# Editing a helical minibinder against RimM

A surface built from strands and loops poses a particular problem for a helical binder. Its nonpolar side chains need covering, yet any backbone groups buried along with them still need hydrogen-bond partners. The site considered here, on ribosome maturation factor RimM from Eubacteriales, mixed aromatic and aliphatic residues with amides and acidic groups.

Target sequence: MKATFNMGKIVNSHGIKGEVRIYPYTDDLNKFEEFDYLLIEGEGEKKFEVESSRVHKNMVLLKFKAFNDINEITRFKEKNIYIYREDAKDDGEGHYIVDLIGCAILDEQRTEVGILEDVLQNTAQDLYVIKQPNGNRFYLPVVDDFVKRVDLDKREIIVHIIEGLIE

Starting 65-residue binder: QSEAERLRERLKKLAKAIMQTHREIKELKKDPGGAEAAAEKEKKLERLVAEYAKTYKEREKAKKQ

Co-folded model of the target and the binder:
């Protein structure tokens, strides 16, 4: 299977006419309007054409052309959705959350602090969720003062950490 | 610096609340209709995240003074 981006997860149906509610793994929610198709977890390499999408309360409501009834899409609940990387058309400065998850988090001396486990998206401010080696979580505001460098080739993120918050 | 230490302790309390609230939301969203049931907790999480980020910035300022 060609390399893909995980664009999000179908978390539920929306309405009775076959729309799905997607929890997005991108910080640019309007990006879904650019995709002609998505792949669905468990459906192999089958491309499902996108009819329409819209942003709703930090989620994406998306209609596939193939499905017109809630009964046709309930089996997709909790399934990830993908696009082939070659079709992603990412020419912005942002990073897909799926590419960030699993990166090593390093302090400014390049000492490993932990691994990026999740991003808590918020309309005002995103937080990185960092899992430390001891299993504890540390949260970091995603702003230039604290997130200094993202290196996806090395899968490393350099951050500024307040002394005393990490054990 | 006692202000910096107070803010650090505040950050630790906020982090625990964020972790718990986020966990509760994920648990509720496992069920049909869970998104509506989680709505109050989603608003709580938004407030906690905003307060954490604000407090984090304040702690950094207090350290520099």
């Amino acid at each position: 299977m060609k390399a893909t981006f995980n664009m999000g997860k179908i978390v539920n149906s929306h309405g009775i006419k076959g729309e799905v509610r997607i929890y997005p793994y991108t910080d640019d929610l309007n990006k879904f309007e650019e995709f002609d198709y998505l792949l669905i977890e468990g459906e192999g390499e089958k491309k499902f054409e996108v009819e329409s999408s819209r942003v709703h309360k930090n989620m994406v409501l998306l209609k596939f052309k193939a499905f017109n009834d809630i009964n046709e899409i309930t089996r997709f609940k909790e399934k990830n959705i993908y696009i082939y990387r070659e079709d992603a058309k990412d020419d912005g400065e942002g990073h897909y959350i799926v590419d960030l998850i699993g990166c090593a988090i390093l302090d400014e001396q390049r000492t490993e602090v932990g691994i990026l486990e999740d991003v808590l998206q918020n309309t005002a401010q995103d937080l990185y969720v960092i899992k430390q080696p001891n299993g504890n979580r540390f949260y970091l505001p995603v702003v230039d003062d604290f997130v200094k460098r993202v290196d996806l080739d090395k899968r490393e993120i350099i951050v500024h950490i307040i002394e005393g918050l990490i054990e | 610096q006692s202000e910096a230490e107070r803010l650090r302790e505040r950050l630790k309390k906020l982090a625990k609340a964020i972790m718990q609230t986020h966990r509760e939301i994920k648990e509720l969203k496992k069920d049909p209709g869970g998104a509506e049931a989680a709505a109050e907790k989603e608003k709580k999480l938004e407030r906690l995240v905003a307060e954490y980020a604000k407090t984090y910035k304040e702690r950094e300022k207090a350290k520099k003074q």

All structures and binding outcomes here came from prediction, and none was measured.

In the starting model, binder helix 1 laid R8 and L11 against target L165, A15 and I18 against target Y139, and K26 beside target D118. Helix 2 ran from E46, at target N122, to E60, at target F146 and H160. A script chose the edits, and each round was compared with the baseline, the best design so far. Residues below belong to the binder unless assigned to the target.

## Round 1: E46Q and Y56V

Carrying E46Q and Y56V, the complex was predicted to be far less stable than the baseline. No reliable pose emerged. On helix 2, E46 had made a backbone hydrogen bond with target N122, while Y56 had lain among target F138, L140, P141, F146, I162 and L165. Valine could hardly fill that space, although the paired edits left the cause uncertain.

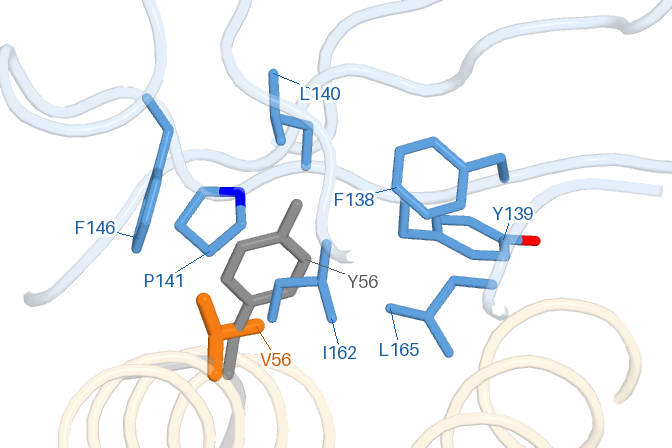
Y56V overlaid on the earlier pose near target F138, P141, F146 and I162, with the old side chain gray, the new one orange and target residues blue. Only one of the repeated predictions is pictured each time, with dashes for its possible hydrogen bonds; the text follows the consensus of the predictions, so the two can differ.

## Round 2: Y52R and R59F

For Y52R with R59F, the computed verdict was a loss, with no dependable placement of the binder. Y52 had rested on target L127, Y139 and P141 and hydrogen-bonded to the Y139 backbone. R59 had bonded to the backbone of target E163. Arginine brought charge to a largely nonpolar patch, and phenylalanine lacked a side-chain donor, so either could have been costly.

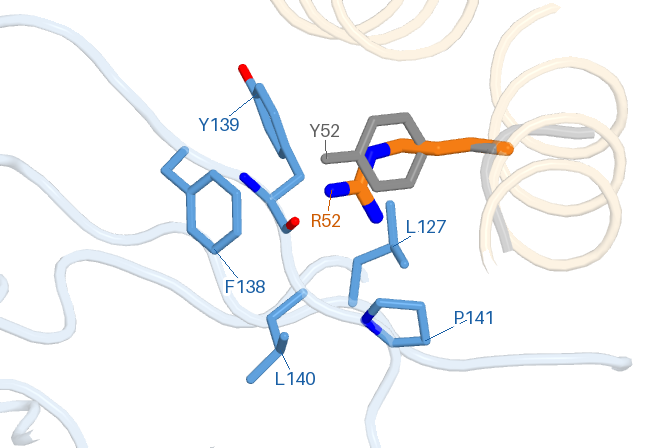
Y52R superimposed on the earlier pose, with target L127, Y139 and P141.

## Round 3: M19F and Y52W

The M19F and Y52W variant fell far short of the baseline in prediction, and its pose was uncertain. M19, on helix 1, had only grazed target Y139. Tryptophan kept position 52 aromatic but was bulkier and had no hydroxyl, suggesting that a ring alone might not suffice there.

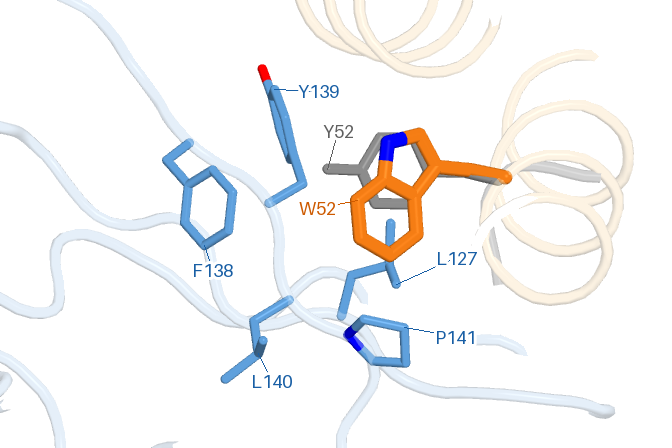
Y52W placed on the earlier pose beside target L127, Y139 and P141.

## Round 4: E46K and E60D

With E46K and E60D, engagement was expected to be impaired, and the binder could not be placed reliably. Lysine reversed the charge beside target N122. Aspartate shortened a side chain that had touched target F146 and hydrogen-bonded to target H160, perhaps putting both out of reach.

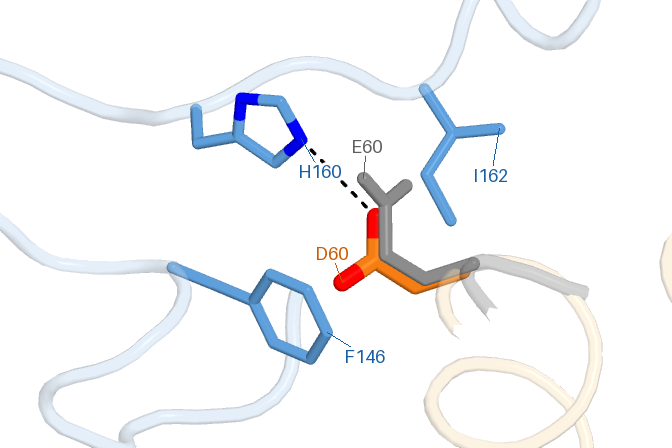
E60D with target F146, H160 and I162.

## Round 5: L11V and Y56V

All told, the L11V and Y56V variant was predicted to bind more weakly, again without a trustworthy pose. Both original residues had touched target L165, from different helices. Two short, branched valines probably covered this nonpolar area poorly, and valine also favors helices less than leucine does.

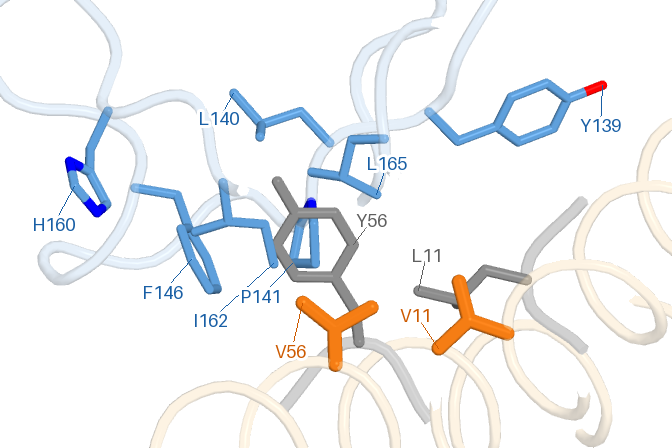
Y56V and L11V near target P141, F146, I162 and L165.

## Round 6: H22Y and Y56M

H22Y with Y56M reduced predicted engagement and left the pose unresolved. H22 had leaned on target L120. Methionine offered more reach than valine at position 56, but neither tyrosine's flat face nor its hydrogen bonds to the backbone of target H160 and I162. Nonpolar character alone seemed insufficient, though H22Y may have contributed.

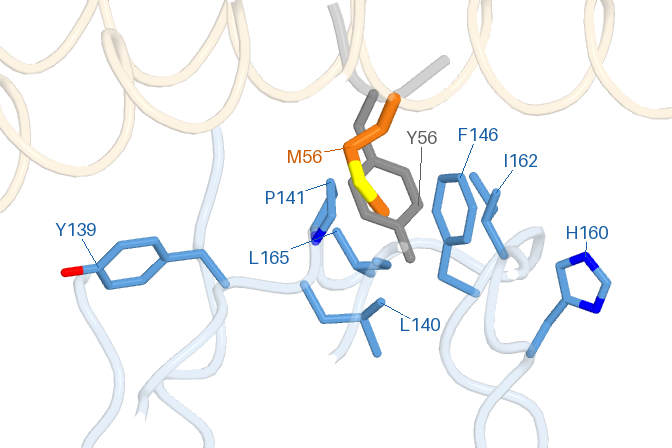
Y56M among target L140, P141, F146 and I162.

## Round 7: K57M and E60Y

Carrying K57M and E60Y, the modelled complex appeared far more stable, and it became the baseline. Near the end of helix 2, M57 kept lysine's contact with target F146 but not with target V143. Y60 gave up the hydrogen bond to target H160 and lay against target D145, F146 and I162.

Replacing two charged residues with larger nonpolar surfaces plausibly covered target F146 better, even though Y56 lost its bond to the target I162 backbone. The credit belonged to the pair.

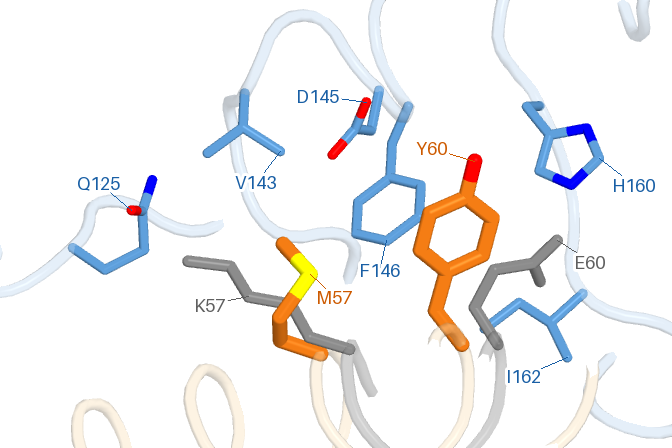
E60Y and K57M around target V143, D145, F146 and I162.

## Round 8: L11S and I18R

For L11S with I18R, the prediction was a large loss. On helix 1, R18 still touched target Y139, reached target L120 and formed a salt bridge with target D118. However, S11 left target L165 for Y139, and E46 lost its backbone bond to target N122. The salt bridge and new contacts from A4, L7 and L14 apparently could not compensate.

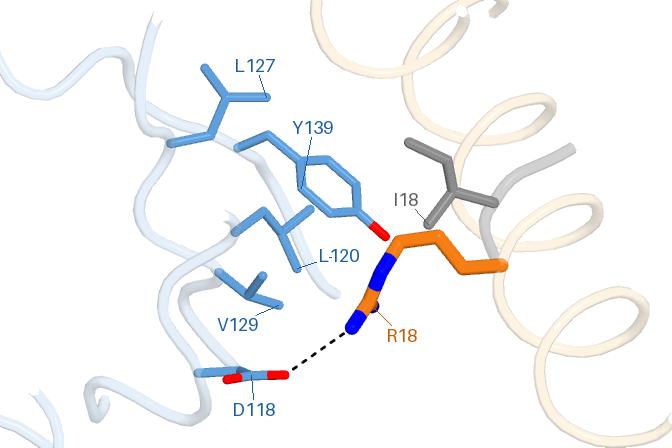
I18R beside target D118, L120 and Y139.

## Round 9: M19L and A53T

M19L with A53T underperformed the baseline in prediction. L19 remained marginal to target Y139, and T53 met target Q125 and P141 as alanine had. The E46 bond to target N122 disappeared, however, and R23 came near the like-charged target R137. Threonine's branch may have nudged helix 2 out of position.

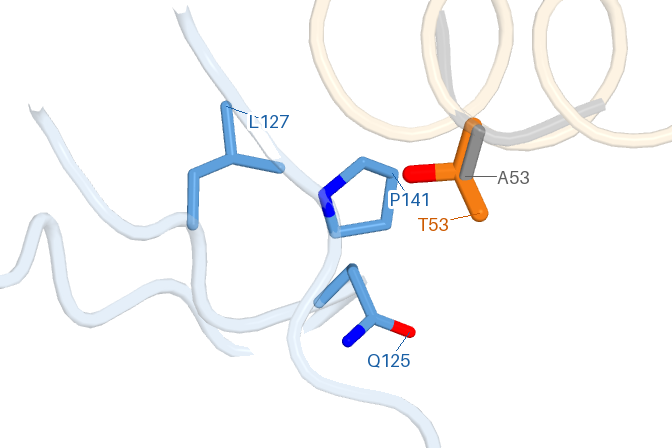
A53T with target Q125, L127 and P141, the old binder overlaid on the new pose.

## Round 10: L11M and E46P

With L11M and E46P, engagement was expected to be severely impaired. M11 touched target I162 instead of L165, from which R8 also withdrew. P46 met target A124 and lost the backbone bond to target N122. Proline has no backbone NH and restricts helix geometry, which could explain that change, but both helices had lost contacts.

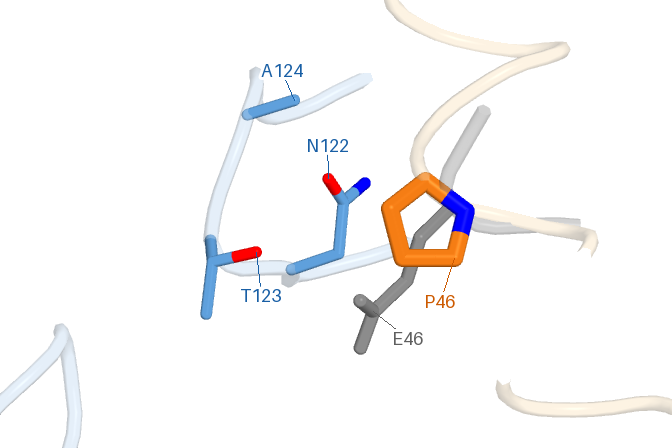
E46P near target N122, T123 and A124, the old binder overlaid on the new pose.

## Round 11: Y52Q and A53I

Overall, the Y52Q and A53I variant was predicted to bind much more weakly, with no credible pose. Glutamine could hydrogen-bond but lacked the ring that had covered target L127 and Y139. Isoleucine added bulk where alanine already met target Q125 and P141. Lost coverage and crowding were both plausible.

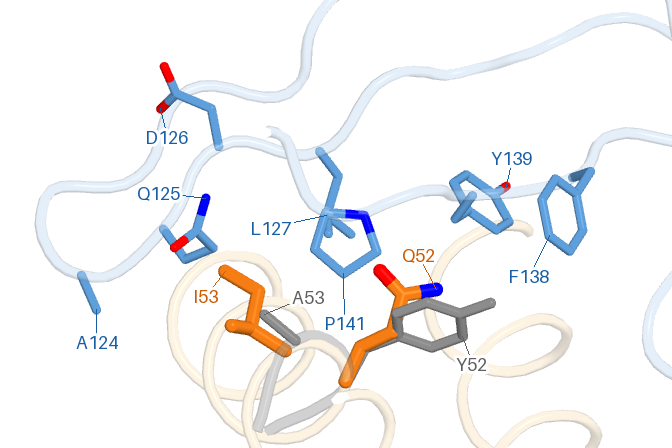
Y52Q and A53I laid on the earlier pose near target Q125, L127, Y139 and P141.

## Round 12: R8K and I18M

R8K with I18M left predicted engagement about the same, and the baseline stood. K8 retained arginine's hydrogen bond to the target G164 backbone and its contact with target L165. M18 stayed on target Y139 and also reached target L127. Each edit conserved the original chemistry, which probably explained the tolerance.

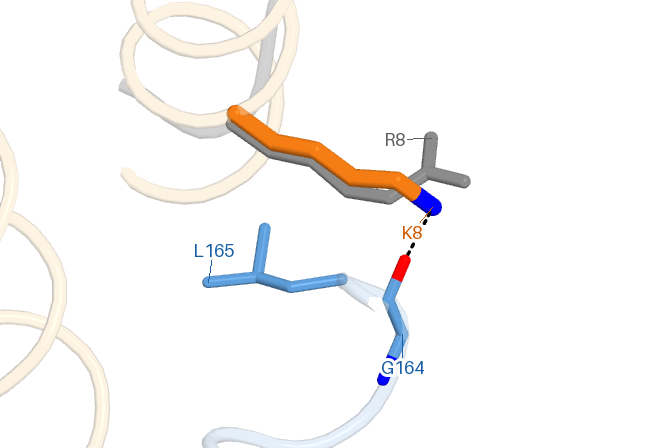
R8K beside target G164 and L165.

## Round 13: V49L and A53L

Carrying V49L and A53L, the modelled complex appeared much less stable. On helix 2, L49 still met target L120, N122 and L127, and L53 still met target Q125 and P141. Yet E46 traded its backbone bond with target N122 for a bond to target T123, and Y56 lost target L140. The added bulk found no new partners and may have propped the helix away.

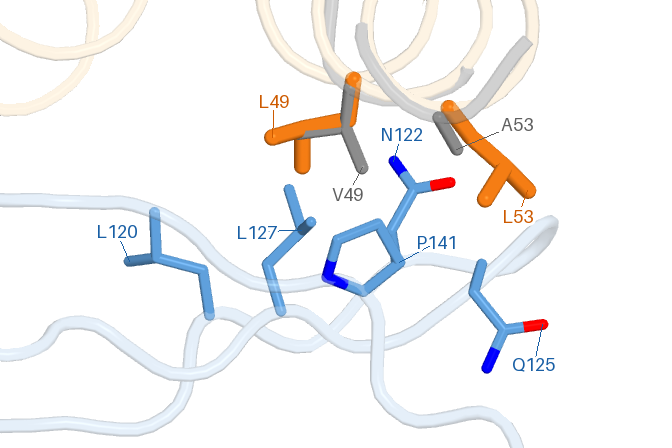
V49L and A53L with target L120, N122, Q125, L127 and P141, the old binder overlaid on the new pose.

## Round 14: K12R and H22D

For K12R with H22D, the computed verdict was a gain, and both edits entered the baseline. On helix 1, position 12 made no lasting target contact before or after. H22 had by now only brushed target D118 and L120, and D22 put a negative charge near the acidic D118, normally a liability. K26 regained its salt bridge with target D118, but the contacts did not clearly explain the gain.

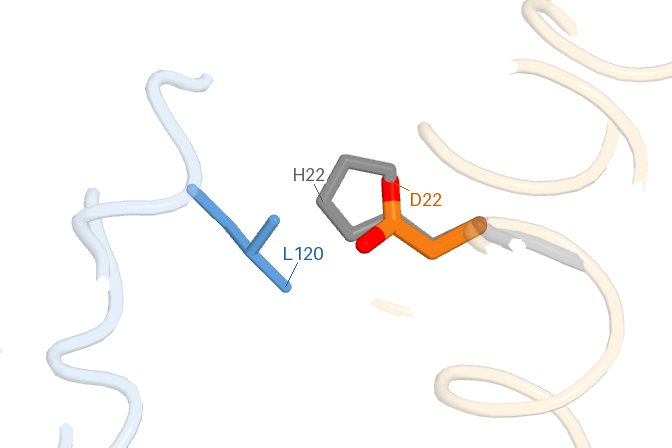
H22D near target L120, the old binder overlaid on the new pose.

## Round 15: R23M and E42A

R23M with E42A roughly matched the baseline in prediction and was not carried forward. Neither position, one on each helix, touched the target consistently before or after. Removing these charges presumably mattered little because they lay outside the interface.

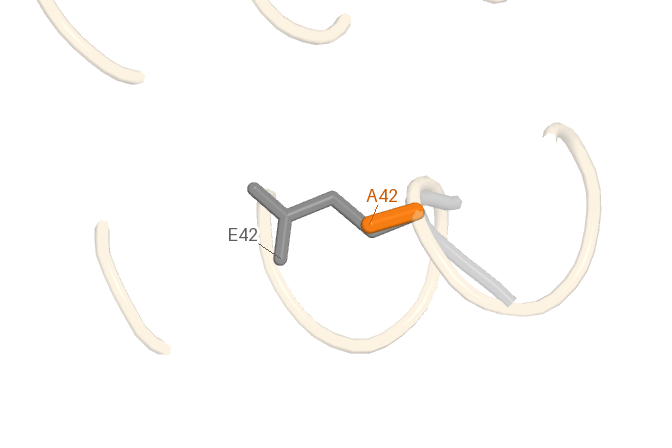
E42A, with the old binder overlaid on the new pose and no target residue close enough to draw.

## Round 16: Y56V and R59L

With Y56V and R59L, engagement was expected to weaken. The pose shifted, and V56 kept target P141, F146 and L165 but lost target F138, L140 and I162. L59 still touched target I162 but no longer bonded to the target E163 backbone. R8 and L11 also left target L165. The result fitted a need for tyrosine's breadth at 56, without isolating it.

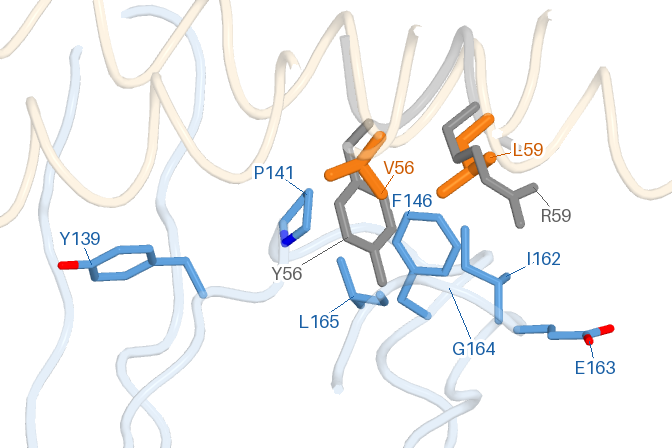
Y56V and R59L near target P141, F146, I162, E163 and L165.

## Round 17: D22M and V49D

Taken together, D22M and V49D were predicted to weaken binding greatly, and no convincing pose remained. Methionine removed the like charge near target D118, but aspartate put a carboxylate where valine had nestled against target L120, N122 and L127. The cost of burying that charge between leucines was the likelier explanation.

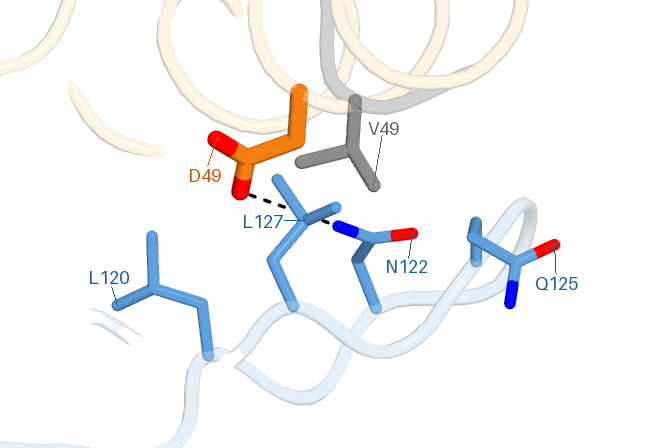
V49D among target L120, N122, Q125 and L127.

## Round 18: E46Q and A53G

E46Q with A53G improved predicted engagement, and both edits were kept. Q46 preserved the backbone bond to target N122 and added hydrogen bonds to that residue and the target Q121 backbone. Unlike glutamate, its amide could donate as well as accept. G53 only skimmed target Q125 and P141, while V49 gained a backbone bond with target Q125.

Removing the methyl group may have let helix 2 settle closer. E46Q had also appeared in round 1, suggesting that Y56V drove that loss, although the surrounding sequence differed.

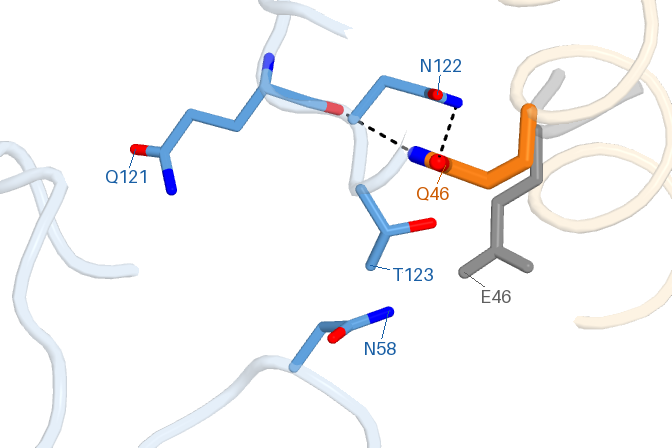
E46Q beside target Q121, N122 and T123.

## The resulting design

The best design carried K12R, H22D, E46Q, A53G, K57M and E60Y. Its interface was modelled with confidence, and its predicted binding far exceeded that of the start.

Final sequence: QSEAERLRERLRKLAKAIMQTDREIKELKKDPGGAEAAAEKEKKLQRLVAEYGKTYMERYKAKKQ

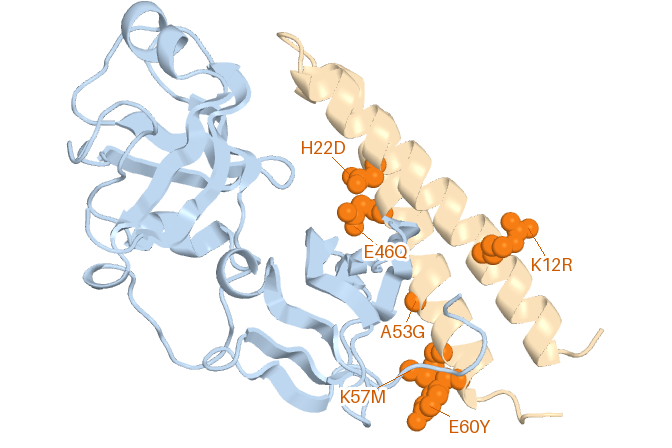
The final complex, with the target pale blue, the binder pale orange and side chains that differ from the start shown as orange spheres.

## What RimM asked of a binder

The predictions favored an interface carried mainly by helix 2, although paired edits made each positional preference an inference. Tyrosine suited position 52, covering target L127 and Y139 while bonding to the backbone, and position 56, filling the nonpolar patch around target P141, F146 and I162. Every variant that replaced either fared worse. M57 and Y60 together extended coverage of target F146, while R59 supplied a donor to the target E163 backbone.

Near target N122 and Q125, the models preferred a close fit: an amide at 46, compact nonpolar valine at 49, and glycine or alanine at 53. On helix 1, they favored leucine at 11 against target L165, nonpolar residues at 15 and 18 against target Y139, and K26 opposite target D118. Either arginine or lysine served at 8. R12 and D22 helped as a pair for unclear reasons, while positions 23 and 42 appeared tolerant.

The predictions argued against proline at 46, charge at 49, added bulk at 49 and 53, and giving up the aromatic rings and hydroxyls of Y52 and Y56.